# Side-chain choices in a minibinder for a GntR-type protein

The target is an HTH gntR-type domain-containing protein.

Target sequence: MKIEFSPNTPIYIQVMEYIKKEIVTGHLLPGDKIPSVRELASELQVNPNTIQRTFQELERDGVVVTRRGMGRYVTNEGEKIMELRKEMAKELLHSFIDGMDNLGFSEEEILTILRSSLEKKREES

Starting binder sequence: SPLITLDEMKREIKEFFAANKIEFTDEMQRELEELVAEYKAQGKSEVDQDEMDAVYDTLLDLTPQEVELAQ

The predicted pose of the binder on its target:
């Protein structure tokens, strides 16, 4: 697991975002075991409490489940994973639209550029 | 992974807490003893690294909020 930490965001949030991305992209599948706090803290060179905070937040969001004395696992509730994917997509869309607005693009220009870009990507696949 | 005894597991977990400057509370001690008793009831006298890590993670979940930010 590889993360380059930004100084602008709390570390536990950055680890949480990394794990969420691994789940929605399918690199971590429903029912997969999440690395232990000890393993991840050692790999990332962060305090175990930071990793534990990350896992507690992921569990609060319903993305991971704890099995006492056995570890943490990706939820088997597919609707939770779909909800996570939609929320992450919403965040990307807001960031994109805000950025385009700041550059002075109109709604029509944004839609035209987006459609053209998606068509070009499909042809290049 | 190598197996260790339940007594070795208890020692290693407490050493990991001390090395990371995390207080090992009375609540954690009680939970550790309960998990060890559960293993003994199953006839298990040794654990692997994954099992020890799972016990450690369970205990760390009992950490008070203010200790979480001590780095």
């Amino acid at each position: 697991m590889k993360i380059e930490f930004s100084p602008n965001t709390p570390i536990y949030i950055q680890v949480m975002e990394y794990i969420k991305k691994e789940i929605v992209t399918g690199h971590l599948l429903p029912g997969d075991k999440i690395p232990s706090v000890r393993e991840l803290a050692s790999e990332l060179q962060v305090n175990p409490n930071t990793i534990q905070r990350t896992f507690q937040e992921l569990e609060r969001d319903g993305v991971v489940v704890t099995r006492r004395g056995m570890g943490r696992y990706v939820t088997n509730e597919g609707e939770k994973i779909m909800e996570l994917r939609k929320e992450m997509a919403k965040e990307l869309l807001h960031s994109f639209i805000d950025g385009m607005d700041n550059l002075g693009f109109s709604e029509e220009e944004i839609l035209t550029i987006l459609r053209s870009s998606l068509e070009k990507k499909r042809e290049e696949s | 992974s190598p197996l260790i005894t339940l007594d070795e597991m208890k020692r290693e977990i407490k050493e990991f807490f001390a090395a990371n400057k995390i207080e090992f509370t009375d609540e954690m001690q009680r939970e550790l003893e309960e998990l060890v008793a559960e293993y003994k009831a199953q006839g298990k006298s040794e654990v692997d690294q994954d099992e020890m890590d799972a016990v450690y993670d369970t205990l760390l979940d009992l950490t008070p909020q203010e200790v979480e930010l001590a780095q």

All structures and outcomes here are computed predictions, not laboratory measurements.

## Binder helices 2 and 3

Does D53→N give stronger binding than the starting design?

Prediction: No, binding is about the same. In helix 3, the binder's D53 forms a salt bridge with target R38 but lies near the negative target E39. Asparagine hydrogen-bonds to R38 instead and keeps the bond to target S36. Lost attraction and relieved repulsion may cancel. The start remains the working design.

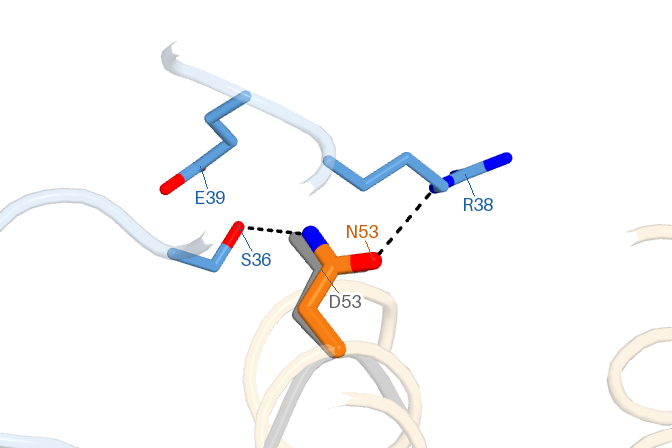
D53→N beside target S36, R38 and E39, with the old side chain gray, the new one orange and target residues blue. The close-ups each come from a single predicted structure, whose polar contacts are dashed; a bond that most other predictions lack is treated as absent in the text.

Does binding rise after L35→S/T63→Q?

Prediction: No, it stays flat. In helix 2, serine gives up most of leucine's contact with target R68, and binder E34 loses its salt bridge there. The loop's new Q63 hydrogen-bonds to target N49, possibly offsetting these losses. Neither substitution is kept.

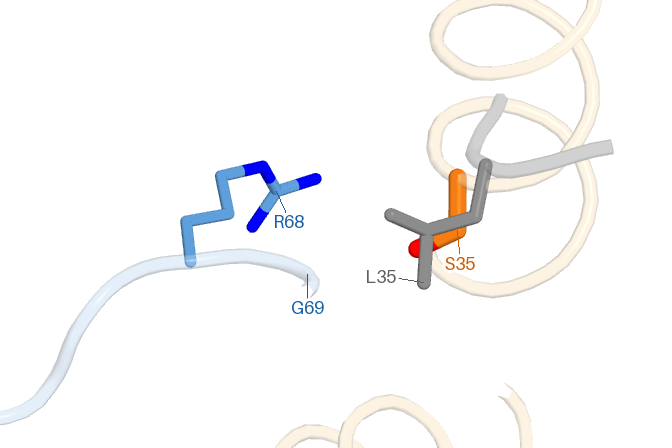
L35→S near target R68 and G69.

## Binder helix 4

Can the E68→Q variant out-bind the working design?

Prediction: No, it ties. The binder trades a salt bridge with target R53 for contact with target Q52, which suggests that the bridge is dispensable. E68 stays.

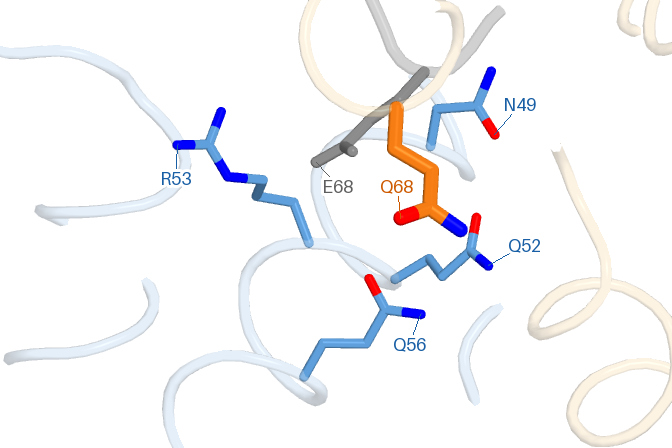
E68→Q with target N49, Q52, R53 and Q56.

Is binding preserved in the E68→L variant?

Prediction: Preserved and improved. Leucine also gives up the bridge, but rests against target N49, Q52 and Q56, while binder D57 gains a salt bridge with target R72. Even polar side chains have carbon surfaces, and leucine may cover these better than glutamate or glutamine does. L68 joins the working design.

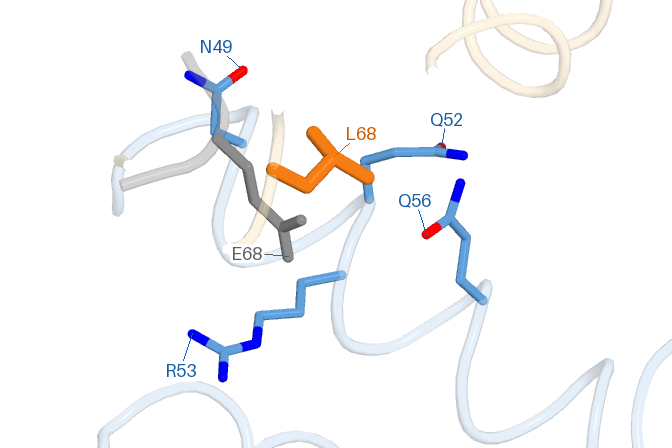
E68→L with target N49, Q52, R53 and Q56.

## Around target R38, R68 and R72

How is binding affected by Y56→W?

Prediction: Hardly at all. In helix 3, tyrosine touches target V37 and R38, whereas tryptophan keeps only R38. The larger ring seems to add nothing useful, so Y56 stays.

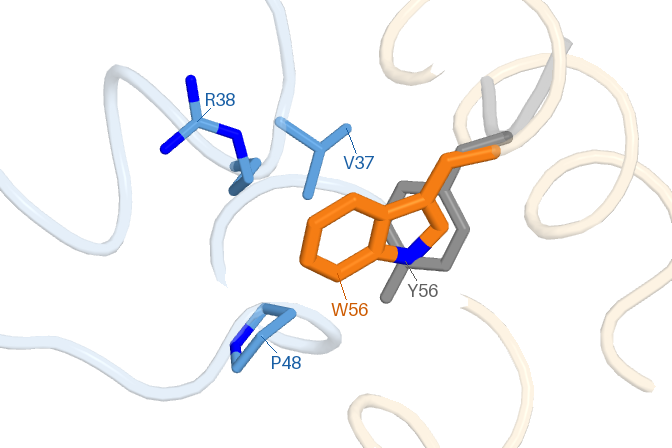
Y56→W near target V37, R38 and P48.

Is binding impaired by E38→D?

Prediction: No, it is preserved. Aspartate is one carbon shorter, yet still reaches from helix 2 to form the salt bridge with target R68. Either acid appears to serve, and the working design keeps E38.

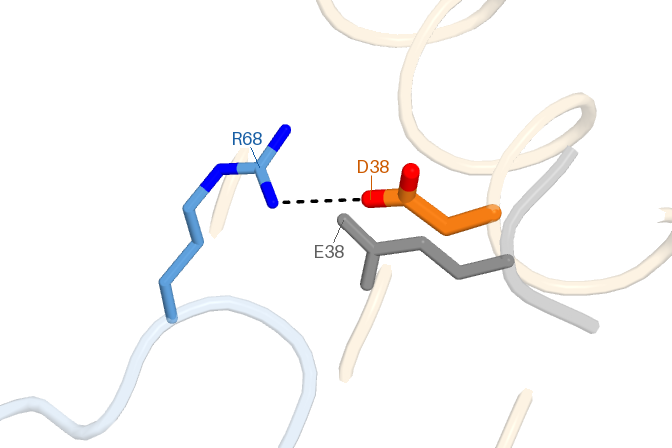
E38→D beside target R68.

Does T58→Y bring stronger binding than the working design has?

Prediction: No, binding weakens. Threonine in helix 3 hydrogen-bonds to the backbone of target G69. Tyrosine bonds to target R68 instead, and binder Y56 loses contact with target R38. A short side chain probably places its hydroxyl better against this target loop. T58 stays.

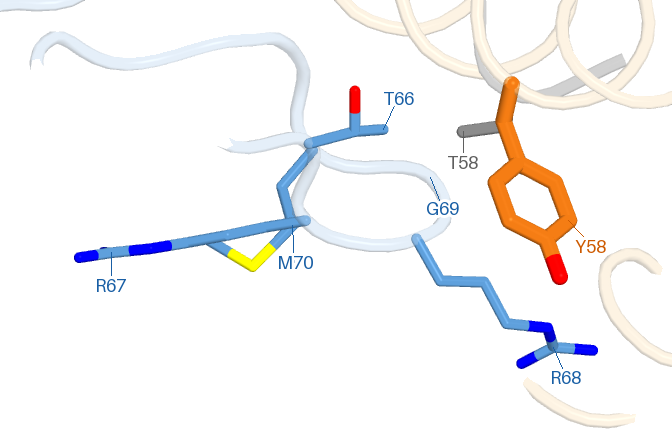
T58→Y along target T66, R67, R68, G69 and M70.

Does binding rise after D61→N?

Prediction: Yes, it rises sharply. Aspartate in helix 3 forms a salt bridge with target R72 but sits close to the negative target E59. Asparagine hydrogen-bonds to both, and keeps the bonds to target Q52 and T66. An amide can donate as well as accept hydrogen bonds, so it likely suits this patch of mixed charge while removing the repulsion. N61 is carried forward.

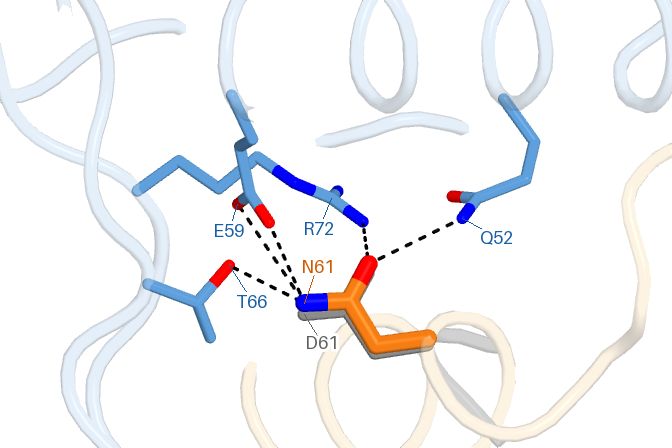
D61→N among target Q52, E59, T66 and R72.

Can the F16→Q variant out-bind the working design?

Prediction: No, it ties. Phenylalanine in helix 1 lies against target R38, which glutamine only grazes. Binder Q49 gains contact with that arginine as binder Y56 loses it. The ring seems inessential here, though F16 is retained.

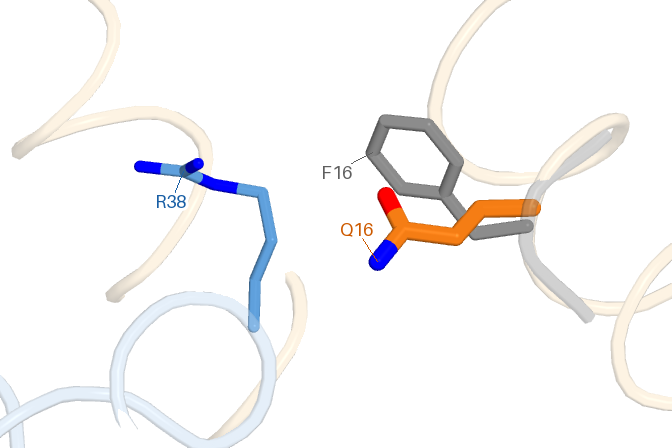
F16→Q beside target R38.

Is binding preserved in the E38→G/D57→Q variant?

Prediction: No, it is greatly reduced. Glycine removes a salt bridge from helix 2 to target R68. In helix 3, D57 pairs with target R72 and hydrogen-bonds to the backbone of target V37; glutamine replaces these links with hydrogen bonds to target Q52 and R72. Lost charge pairing may explain the drop, and glycine can also loosen a helix, but this step cannot apportion the blame. Both substitutions are dropped.

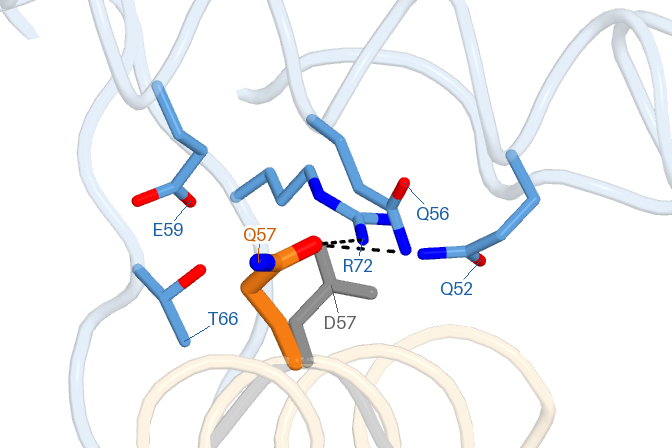
D57→Q near target Q52, Q56, E59, T66 and R72, with the old binder laid onto the new pose.

How is binding affected by D53→N/Y56→I?

Prediction: It improves. N53 again swaps the salt bridge with target R38 for a hydrogen bond, and I56 scarcely reaches that arginine. Binder Q49 now hydrogen-bonds to it, while binder F16 and I22 meet target P48. D53→N alone is neutral in the starting design, so the gain may depend on I56, on the pairing or on the substitutions adopted in between. Both enter the working design.

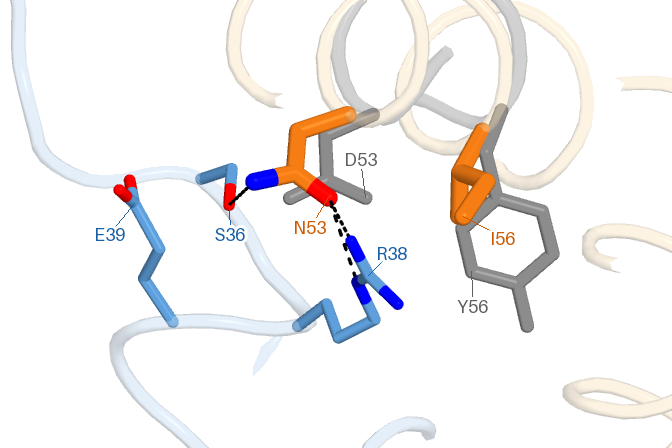
D53→N/Y56→I beside target S36, R38 and E39.

## Around target N49 and R68

Is binding impaired by N20→M/E38→I?

Prediction: No, it holds steady. Methionine in helix 1 keeps the contact with target P48 and adds target N49, while isoleucine forfeits the salt bridge with target R68. Gain and loss may balance, or both may be small. Neither substitution is kept.

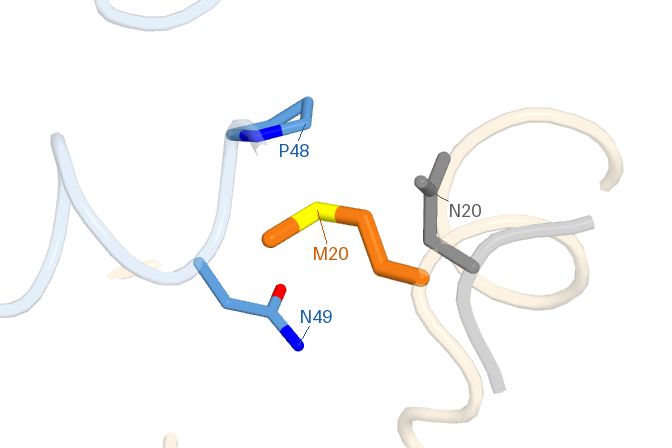
N20→M near target P48 and N49, with the old binder laid onto the new pose.

Does L68→F give stronger binding than the working design?

Prediction: No, the two match. In this design, leucine in helix 4 touches target Q52 and bonds through its backbone to target R53. Phenylalanine spreads across both, plus target N49 and Q56. The wider contact brings no advantage, suggesting that leucine already offers enough nonpolar surface. L68 stays.

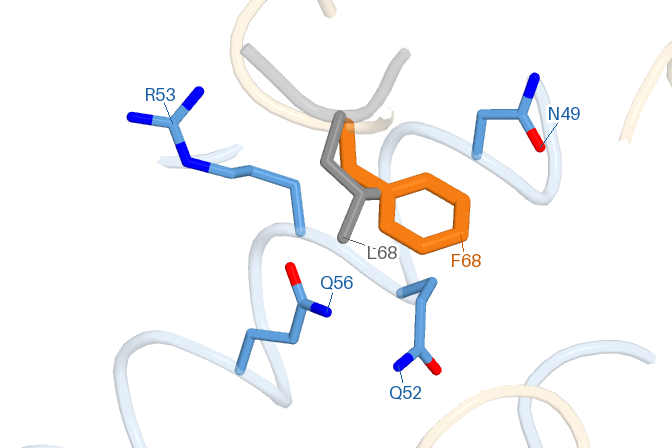
L68→F with target N49, Q52, R53 and Q56.

Does binding rise after E31→Y?

Prediction: No, it falls steeply. Tyrosine in helix 2 touches and hydrogen-bonds to target R68, but cannot reproduce glutamate's salt bridge. Binder E34 and L35 also lose their hold on that arginine. E31 probably helps position R68 for its neighbours, and it is retained.

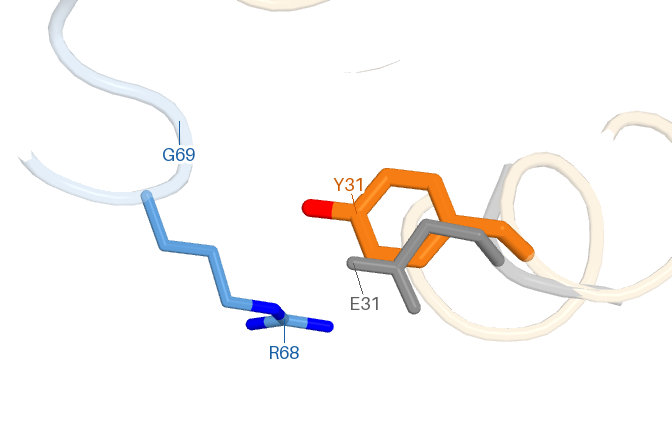
E31→Y near target R68 and G69.

## The target-facing sides of helices 3 and 2

Can the N61→Q variant out-bind the working design?

Prediction: No, it ties. Asparagine here hydrogen-bonds to target Q52 and R72, while the longer glutamine reaches target E59 and T66. Being a neutral amide appears to matter more than having particular partners. N61 stays.

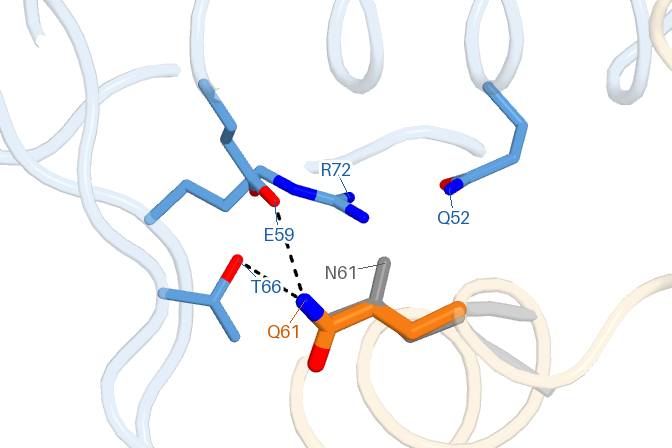
N61→Q among target Q52, E59, T66 and R72.

Is binding preserved in the N53→Y variant?

Prediction: No, it is reduced. Tyrosine lies across target S36, R38 and E39 but lacks asparagine's hydrogen bonds to S36 and R38. Binder Q49 loses its bond to R38 too. Bulk seems a poor replacement for these polar links, so N53 stays.

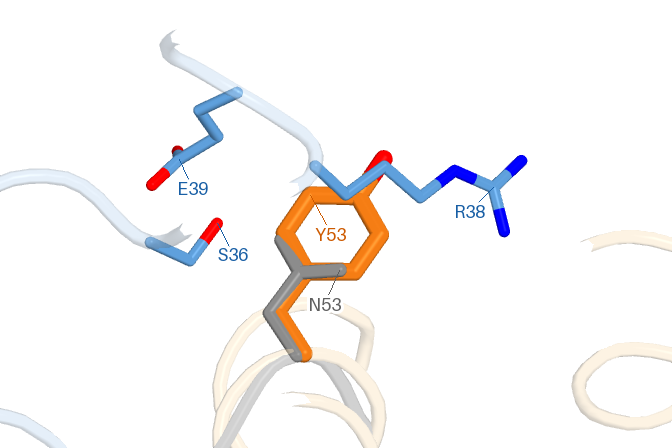
N53→Y beside target S36, R38 and E39.

How is binding affected by L35→R?

Prediction: It weakens. Leucine in helix 2 gives target R68 a nonpolar surface to lean on, whereas arginine puts a like charge beside it. Binder N53 also loses its hydrogen bond to target S36. Since serine is tolerated at position 35, albeit alongside T63→Q, repulsion is a likelier cause than the loss of leucine alone. L35 stays.

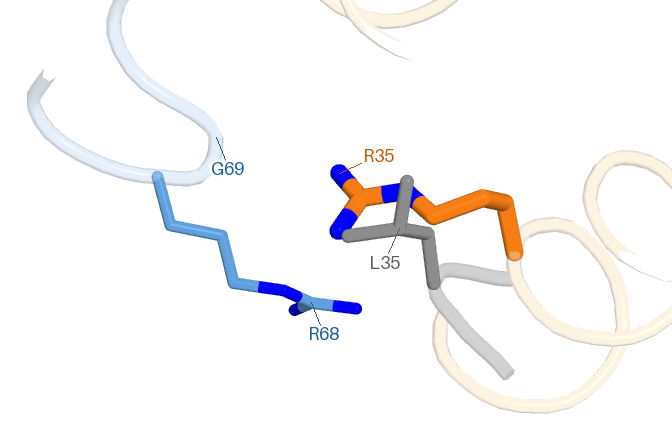
L35→R near target R68 and G69.

## The whole interface

The best design carries D53→N/Y56→I/D61→N/E68→L and is predicted to bind far better than the start, with a confidently modelled interface.

Final sequence: SPLITLDEMKREIKEFFAANKIEFTDEMQRELEELVAEYKAQGKSEVDQDEMNAVIDTLLNLTPQEVLLAQ

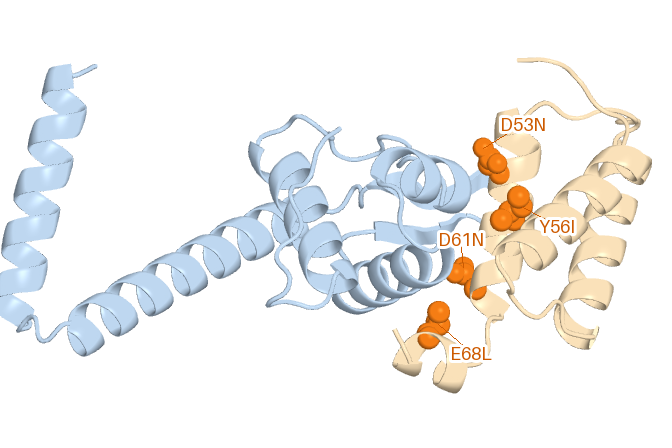
The final complex, with the target pale blue, the binder pale orange and side chains that differ from the start as orange spheres.

Around target R68, the predictions favor an acidic face on binder helix 2, made of E31, E34 and E38 with the nonpolar L35 among them. The case for an acid is clearest at position 31, while position 38 seems more forgiving.

Along binder helix 3, they favor a neutral amide at position 61, near target E59 and R72, and a small hydrogen-bonding residue at 53, facing target S36 and R38, with N53 and I56 doing best together. Binder T58 and D57 bond to the target's backbone, and D57 also pairs with target R72, although no step isolates its contribution. In helix 4, they favor leucine or phenylalanine at position 68, against target Q52.

On the binder, the predictions argue against an acid at 61, a positive charge at 35, tyrosine at 31, 53 or 58, and the combination E38→G/D57→Q.